# Ranking minibinder variants against a DUF992 domain-containing protein

Target, a DUF992 domain-containing protein: MAADHARFDRGPALTGTGLLCAGLFALMLGTDPAAAAPRFVNCGGAAMLGAALLNCSHLAPAKPAQLCNFSWSLLQVGNVPQVVSGSFLLPPGASNAQVYQGAGYVAALASPVILCQDQN

Starting minibinder: GLKIKLNIPKKYRKAIEKFLEKYAKEFEELENAKTNEERKRIAKILAKGFLKVAKKLKAKEYFFNVIFQPNGDIIIQMTMTAKDDENN

Structure prediction before any mutation:
Amino acid sequence: MAADHARFDRGPALTGTGLLCAGLFALMLGTDPAAAAPRFVNCGGAAMLGAALLNCSHLAPAKPAQLCNFSWSLLQVGNVPQVVSGSFLLPPGASNAQVYQGAGYVAALASPVILCQDQN
Amino acid sequence: GLKIKLNIPKKYRKAIEKFLEKYAKEFEELENAKTNEERKRIAKILAKGFLKVAKKLKAKEYFFNVIFQPNGDIIIQMTMTAKDDENN
Repeated sequence: MAADHARFDRGPALTGTGLLCAGLFALMLGTDPAAAAPRFVNCGGAAMLGAALLNCSHLAPAKPAQLCNFSWSLLQVGNVPQVVSGSFLLPPGASNAQVYQGAGYVAALASPVILCQDQN
Repeated sequence: GLKIKLNIPKKYRKAIEKFLEKYAKEFEELENAKTNEERKRIAKILAKGFLKVAKKLKAKEYFFNVIFQPNGDIIIQMTMTAKDDENN
């Protein structure tokens, strides 16, 4: 019966649970630089007539490029709430860059939340 | 799925092909990412790499974004413009 220890006792058959990965990512989430977009990053969003658009400008050509993440709560056709998200690199002096476009939305539920960091 | 939209001048295409090859693992990881935080982490790596290429090429304008659609599709847009050839 010694073979049973080698084959059966092969440790927990835990099949790569995401627990450790979730823990690591949760820690990384808690260290996200919580900088609201700087004053020189100007974004405007609209959700109406079946579409949602988010455009951003970088108004200070002498400041570094910005790496931004956005989160935007929208209302889908059929009154189903949906959060959309993305990342964008906004070069100095960018004008009206379209950082999001999507179809199937009838309203915004909130202003977009945009967090940015300098990118050299 | 993952969709890449390129708006890149011909003279930069070789450099962008090298960028895509260099970061092929990260593009695959992004496509398979299960959480928003993993997606943000990978998107940051790709954006930093793209910025380095744009700076090395001295591109006049550049833009990079990653959009996570509700249906699970991921749209990546990469744009560069070249400085005028009239500058010698």

Every structure and outcome below was computed, and none rests on a measured affinity.

## Step 1: E37R, L51R and F63K

When E37R, L51R and F63K were applied, contact with the target was predicted to weaken greatly. In the binder's second helix, L51 had rested against target L89 and Q119, while E37 had no regular partner. In its second strand, F63 had covered target A97 and V99. The variant could not be placed reliably. Charges beside these nonpolar patches were a plausible cause, and the starting design remained the parent sequence.

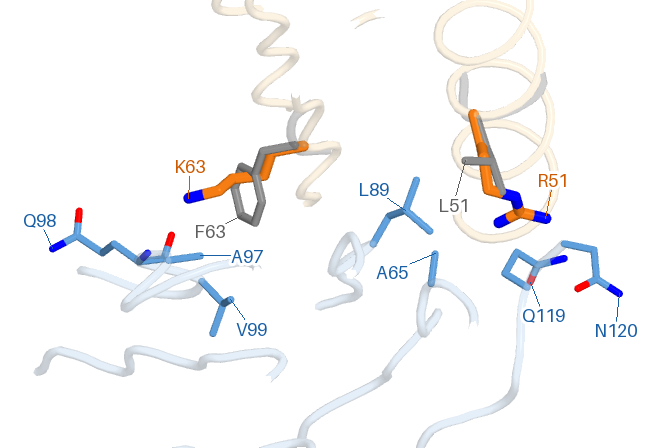
F63K and L51R overlaid on the parent pose near target L89, A97, V99 and Q119, with old side chains gray, new ones orange and target residues blue. These views use one predicted model apiece and draw its polar contacts as dashes; the discussion ignores those that don't recur across predictions.

## Step 2: N65P and V66F

The binder bearing N65P and V66F was predicted to stick far worse than the parent sequence. Binder N65 had touched target F88 and hydrogen-bonded to the V99 backbone, while binder V66 had paired backbone to backbone with target S87. No trustworthy complex emerged. Proline lacks an amide hydrogen and distorts strands, so it may have spoiled the pairing, although the bulkier F66 could also have contributed.

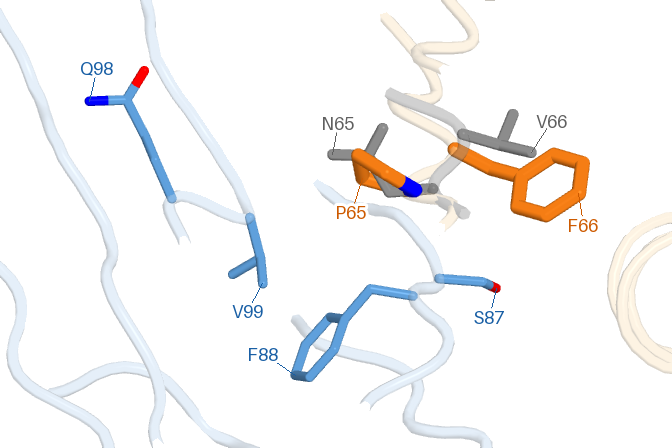
N65P and V66F beside target S87, F88, Q98 and V99.

## Step 3: A59P and F63I

With A59P and F63I engineered into the binder, the target was expected to find it a much tighter partner. Binder loop position 59 made no lasting contact in either form, and I63 gave up phenylalanine's contacts with target A97 and V99. The binder shifted, bringing its A47 against target L67 and moving its N65 hydrogen bond from the backbone of target V99 to that of Q98.

A stiffer loop or a strand-favoring isoleucine might have improved the fit, but neither was tested alone. Both mutations entered the parent sequence.

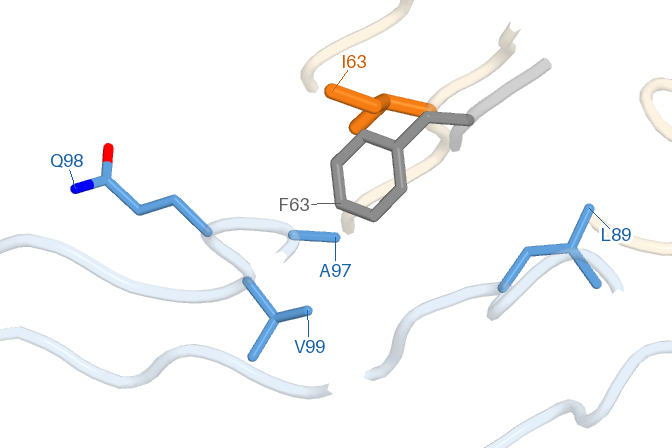
F63I beside target L89, A97, Q98 and V99.

## Step 4: K48S and L51E

Applying K48S and L51E sharply weakened predicted binding. Binder S48 hydrogen-bonded to target Q119, where lysine had packed. Binder E51 still reached target L89 but lost leucine's contacts with A65 and Q119. Binder A47 also left target L67, and binder K55 lost its hydrogen bond to the target N120 backbone. The new polar contact apparently could not offset reduced packing and a charge beside leucine.

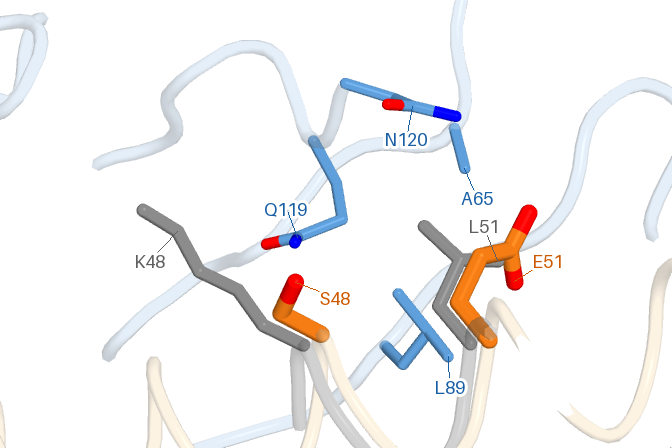
L51E and K48S near target A65, L89, Q119 and N120.

## Step 5: K48L, I67V and F68M

The binder carrying K48L, I67V and F68M was modelled as holding on less well than the parent sequence. Each position kept its partners: L48 met target Q119, V67 met target Y100, and M68 lay along target S85 and G86. The pose moved, however, separating binder A47 from target L67 and binder L51 from target Q119. Looser helix packing may explain the decline, which could not be assigned to one mutation.

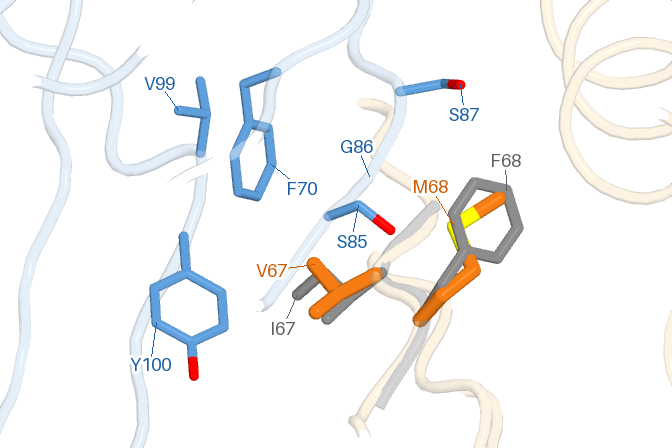
F68M and I67V near target F70, S85, G86 and Y100.

## Step 6: L46I, F64M and N65P

With L46I, F64M and N65P built in, the binder became a far looser predicted partner. Binder F64 had both packed against target L89 and hydrogen-bonded to its backbone, whereas M64 only grazed that strand. Binder P65 still touched target V99 but lacked asparagine's bond to target Q98. Binder position 46 stayed out of contact. As in step 2, a proline in the pairing strand accompanied a large loss, again alongside other changes.

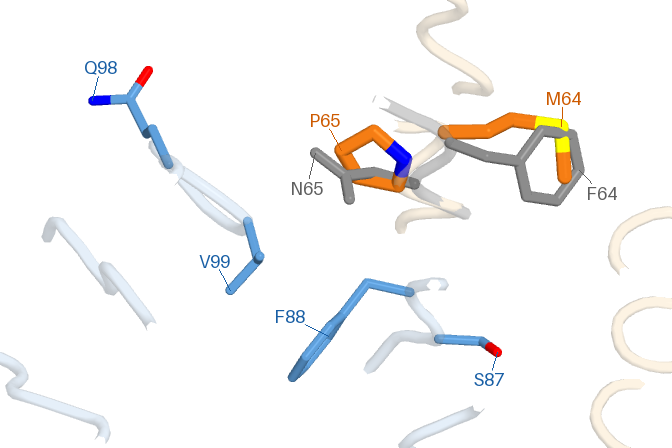
N65P and F64M near target S87, F88, Q98 and V99, with the parent binder overlaid on the variant's pose.

## Step 7: Q69E

When Q69E was applied, contact with the target was predicted to strengthen greatly. Binder Q69 had no consistent partner, while E69 lightly brushed target Y100 and Y105, and nearby binder I67 gained packing against target F70. A carboxylate can accept hydrogen bonds from tyrosine hydroxyls, which may suit this site, though such light contacts only partly explained so large a gain. Q69E joined the parent sequence.

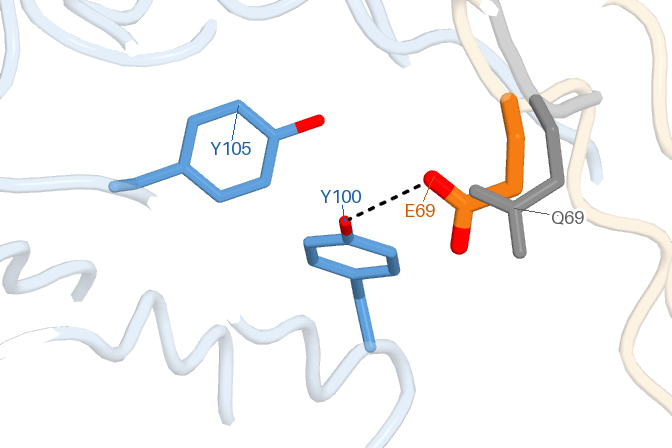
Q69E beside target Y100 and Y105.

## Step 8: F68Y

The binder bearing F68Y was expected to stick about as well as the parent sequence. Either aromatic residue lay against target S85 and G86 and kept the backbone hydrogen bond with S85. The added hydroxyl seemed to be tolerated without finding a partner, and F68 was retained.

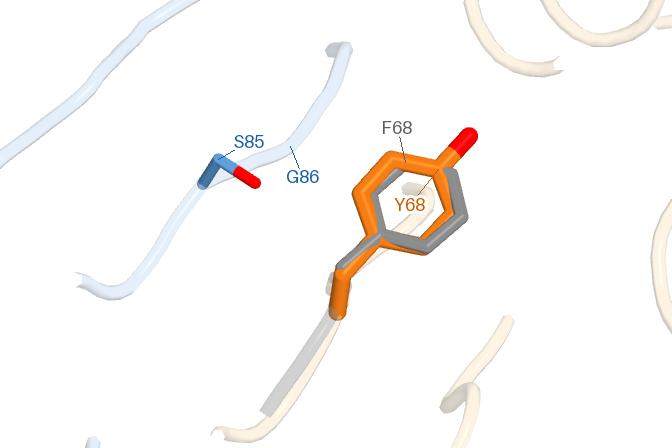
F68Y beside target S85 and G86.

## Step 9: F50S, Y62N and F68Y

With F50S, Y62N and F68Y introduced, the target was predicted to find the binder a much looser partner. The binder adopted a different pose. Its position 50 lost a glancing contact with target L89, position 62 exchanged packing on target P91 for a backbone hydrogen bond to target S111, and Y68 moved to target L49. Since F68Y alone had been neutral, losing one or both rings at 50 and 62 was the likelier cause.

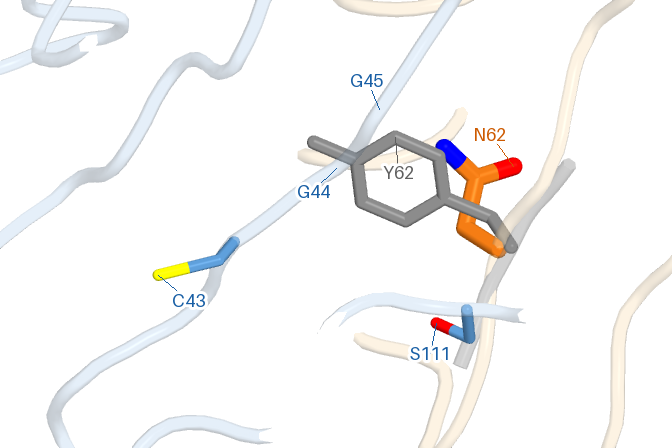
Y62N near target C43, G44, G45 and S111, with the parent binder overlaid on the variant's pose.

## Step 10: K40I

Applying K40I weakened the computed interaction. Both lysine and isoleucine leaned on target N69. Elsewhere, binder K48 gained contact with target L67 while binder L51 lost target A65. This exchange did not clearly explain the result, although a branched, nonpolar residue may suit a helix position facing asparagine less well than flexible lysine does.

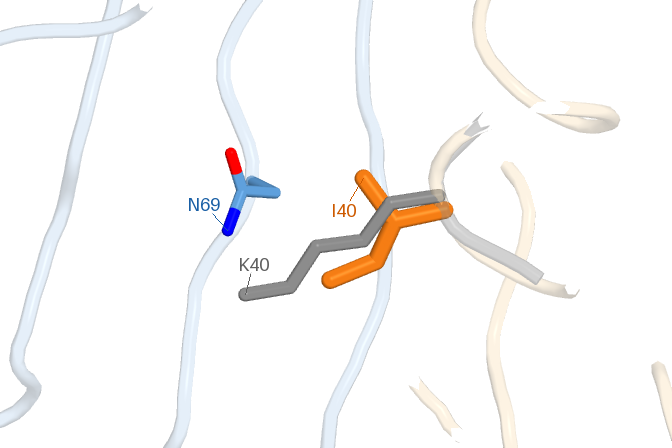
K40I beside target N69, with the parent binder overlaid on the variant's pose.

## Step 11: K40R, K44Y and F64N

The binder carrying K40R, K44Y and F64N was predicted to hold far more weakly than the parent sequence. Binder K40 had touched target N69, binder K44 had lain across target L67 while hydrogen-bonding to Q117, and binder F64 had covered target L89. The variant had no dependable placement. Tyrosine may have failed to reproduce lysine's dual role, and asparagine would offer little nonpolar surface to leucine.

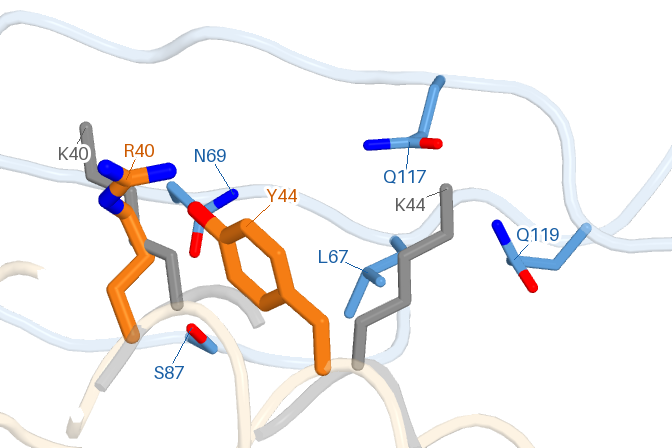
K44Y and K40R overlaid on the parent pose near target L67, N69 and Q117.

## Step 12: P70W

Engineering in P70W made the binder a far looser partner in the prediction. Binder P70, in the loop just beyond the pairing strand, had nestled against target Q82 and V84. With tryptophan there, the arrangement of the complex became uncertain. The large indole may not have fitted, or the loop may have needed proline's rigidity.

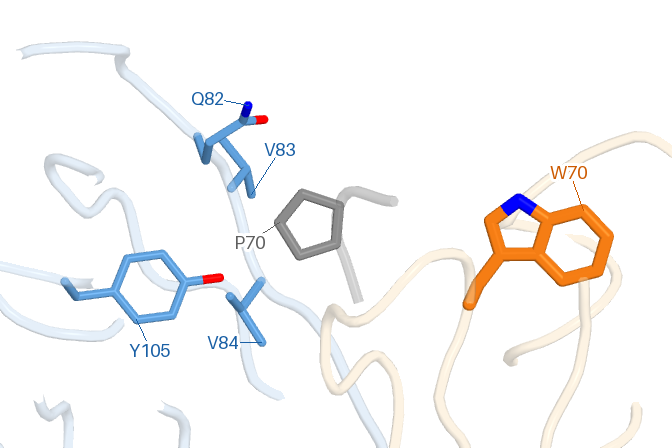
P70W overlaid on the parent pose near target Q82, V83, V84 and Y105.

## Step 13: F64I and E69D

When F64I and E69D were applied, modelled binding fell steeply. Binder I64 kept both the backbone bond and the packing with target L89, but the shorter D69 no longer reached target Y100 or Y105. The pose shifted, parting binder A47 from target L89 and binder N65 from target F88. Keeping the charge and the nonpolar character was not enough, suggesting that length or shape mattered at one or both positions.

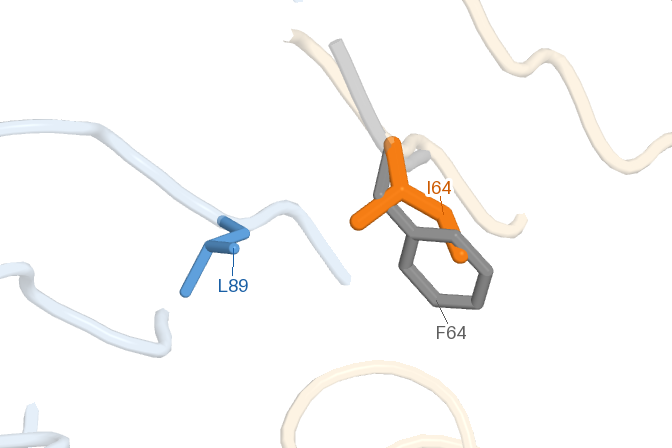
F64I beside target L89.

## Step 14: A43V, L51R and F64P

The binder bearing A43V, L51R and F64P was expected to stick far worse than the parent sequence. Binder A43 had skimmed target S87, binder L51 had met target A65 and Q119, and binder F64 had paired with target L89. No convincing pose remained to inspect. Proline probably disrupted the strand pairing, though L51R had also been part of the large loss in step 1.

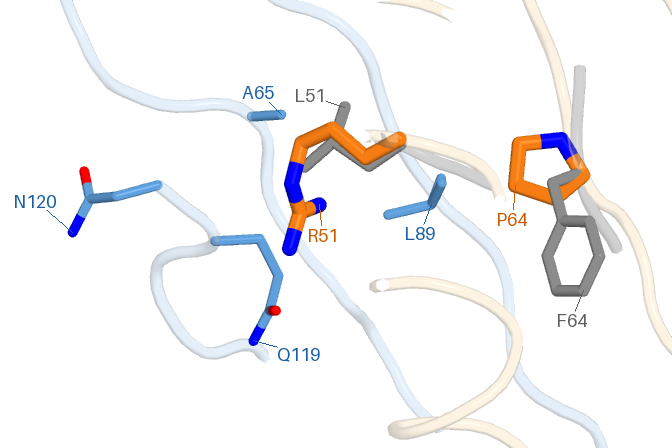
F64P and L51R overlaid on the parent pose near target A65, L89, Q119 and N120.

## Step 15: Y62W, I63L and N65V

With Y62W, I63L and N65V engineered in, the target was predicted to find the binder a tighter partner. Binder W62 spanned target L89 and P91, where tyrosine had reached only P91. Binder L63 picked up target A97, and V65 preserved the contacts with target F88 and V99 through a nonpolar, strand-favoring side chain. Binder L51 also traded target A65 for L89.

Broader hydrophobic packing was a reasonable explanation, though the individual contributions were not separated. All three mutations passed into the parent sequence, in whose model binder E69 hydrogen-bonded to target Y100.

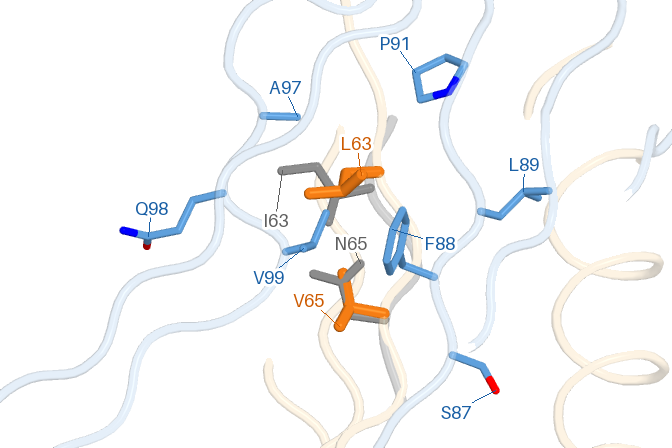
N65V and I63L near target F88, L89, A97 and V99.

## Step 16: W62V

Applying W62V was predicted to weaken contact greatly. Binder V62 touched target P91 but fell short of L89. Binder L63 also lost target A97, and binder E69 lost its bond to target Y100. New helix contacts with target Q117 and A65 did not compensate. This single mutation suggested that a large ring at 62 helped seat the whole strand.

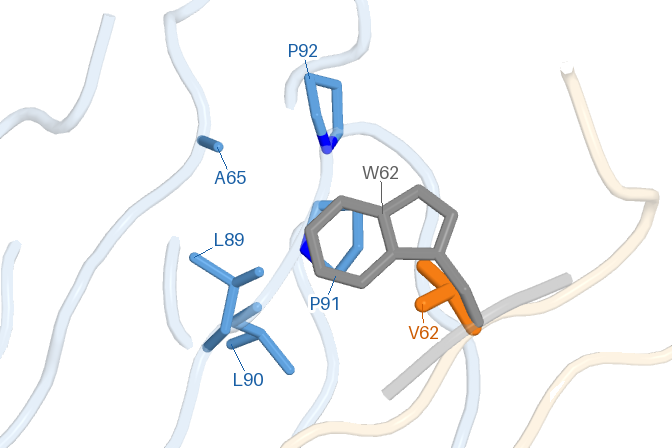
W62V near target A65, L89, L90 and P91.

## Step 17: L51E and W62Y

The binder carrying L51E and W62Y stuck less well than the parent sequence in the prediction. Binder E51 stayed against target L89 and hydrogen-bonded to Q119, while Y62 retained only target P91. Binder A47 left target L89, and binder K55 lost its bond to target N120, as it had with E51 in step 4. Thinner nonpolar cover over target L89 may have outweighed the new hydrogen bond.

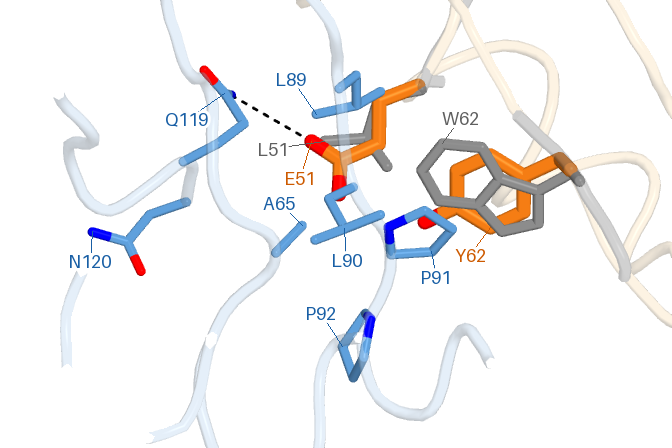
L51E and W62Y near target L89, P91, Q119 and N120.

## Step 18: L51R, I67V and E69D

With L51R, I67V and E69D introduced, the target was expected to find the binder a much looser partner. Binder R51 kept target L89 but lost Q119, binder V67 kept target Y100 but lost F70, and binder D69 made no hydrogen bond to target Y100. Binder F64 also stopped packing against target L89. The side chains at 67 and 69 were each one carbon shorter, so reduced reach plausibly added to any cost of arginine.

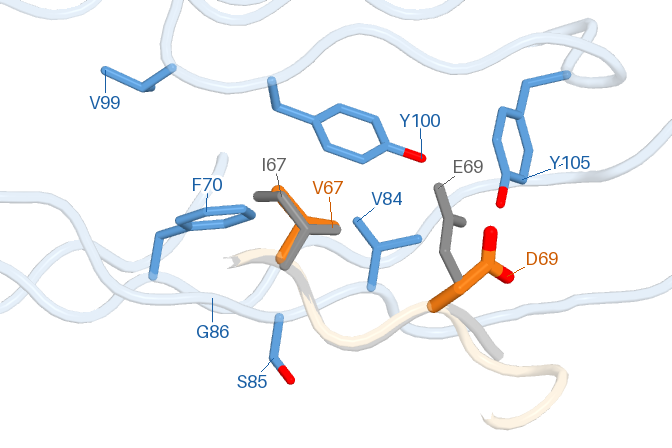
I67V and E69D near target F70, Y100 and Y105.

## Step 19: K48T and L51T

When K48T and L51T were applied, predicted binding dropped sharply. Binder T48 replaced packing against target Q119 with a hydrogen bond, while T51 only grazed target L89 and Q119. Threonine is short and favors helices less than lysine or leucine, and either property may have mattered. As in steps 4 and 17, a new bond to target Q119 did not rescue a variant lacking L51.

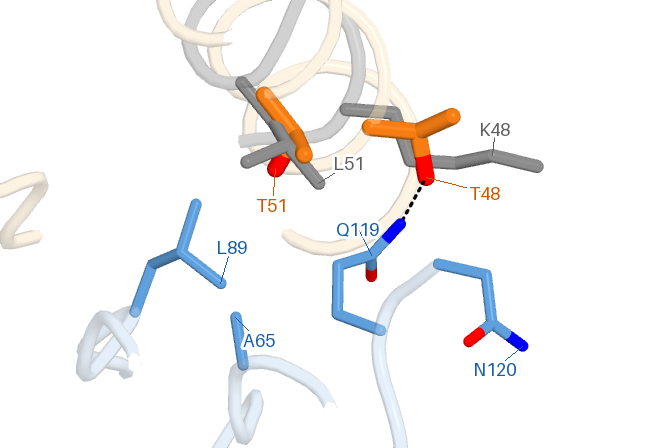
L51T and K48T near target A65, L89, Q119 and N120.

## The final design and what the target favors

The highest-ranked variant came from step 15 and stood far above the start in the predictions. Its net changes were A59P, Y62W, F63L, N65V and Q69E.

Final sequence: GLKIKLNIPKKYRKAIEKFLEKYAKEFEELENAKTNEERKRIAKILAKGFLKVAKKLKPKEWLFVVIFEPNGDIIIQMTMTAKDDENN

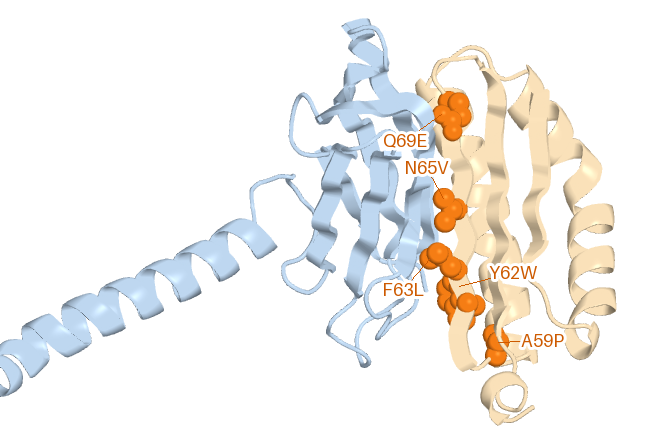
The final complex, with the target pale blue, the binder pale orange and side chains that differ from the start shown as orange spheres.

The predictions favored a binder strand whose F64, V66 and F68 backbones paired with target L89, S87 and S85. Along it, they favored a large aromatic at 62 over target L89 and P91, isoleucine at 67 against target F70 and Y100, and glutamate at 69 within reach of target Y100. Aliphatic residues at binder 63 and 65, facing target A97, F88 and V99, were supported only in combination with other changes, as was P59. Binder position 68 accepted phenylalanine or tyrosine, and P70 fitted against target Q82 and V84.

On the binder's helix, the preferred design kept nonpolar A47 and L51 against target L89, with long lysines at 40, 44, 48 and 55 reaching target N69, Q117, Q119 and N120, respectively.

Single mutations argued against isoleucine at binder 40, valine at 62 and tryptophan at 70. Combined mutations argued, less directly, against proline within the pairing strand, replacing F64, shortening I67 or E69, and placing a polar or charged residue at 51.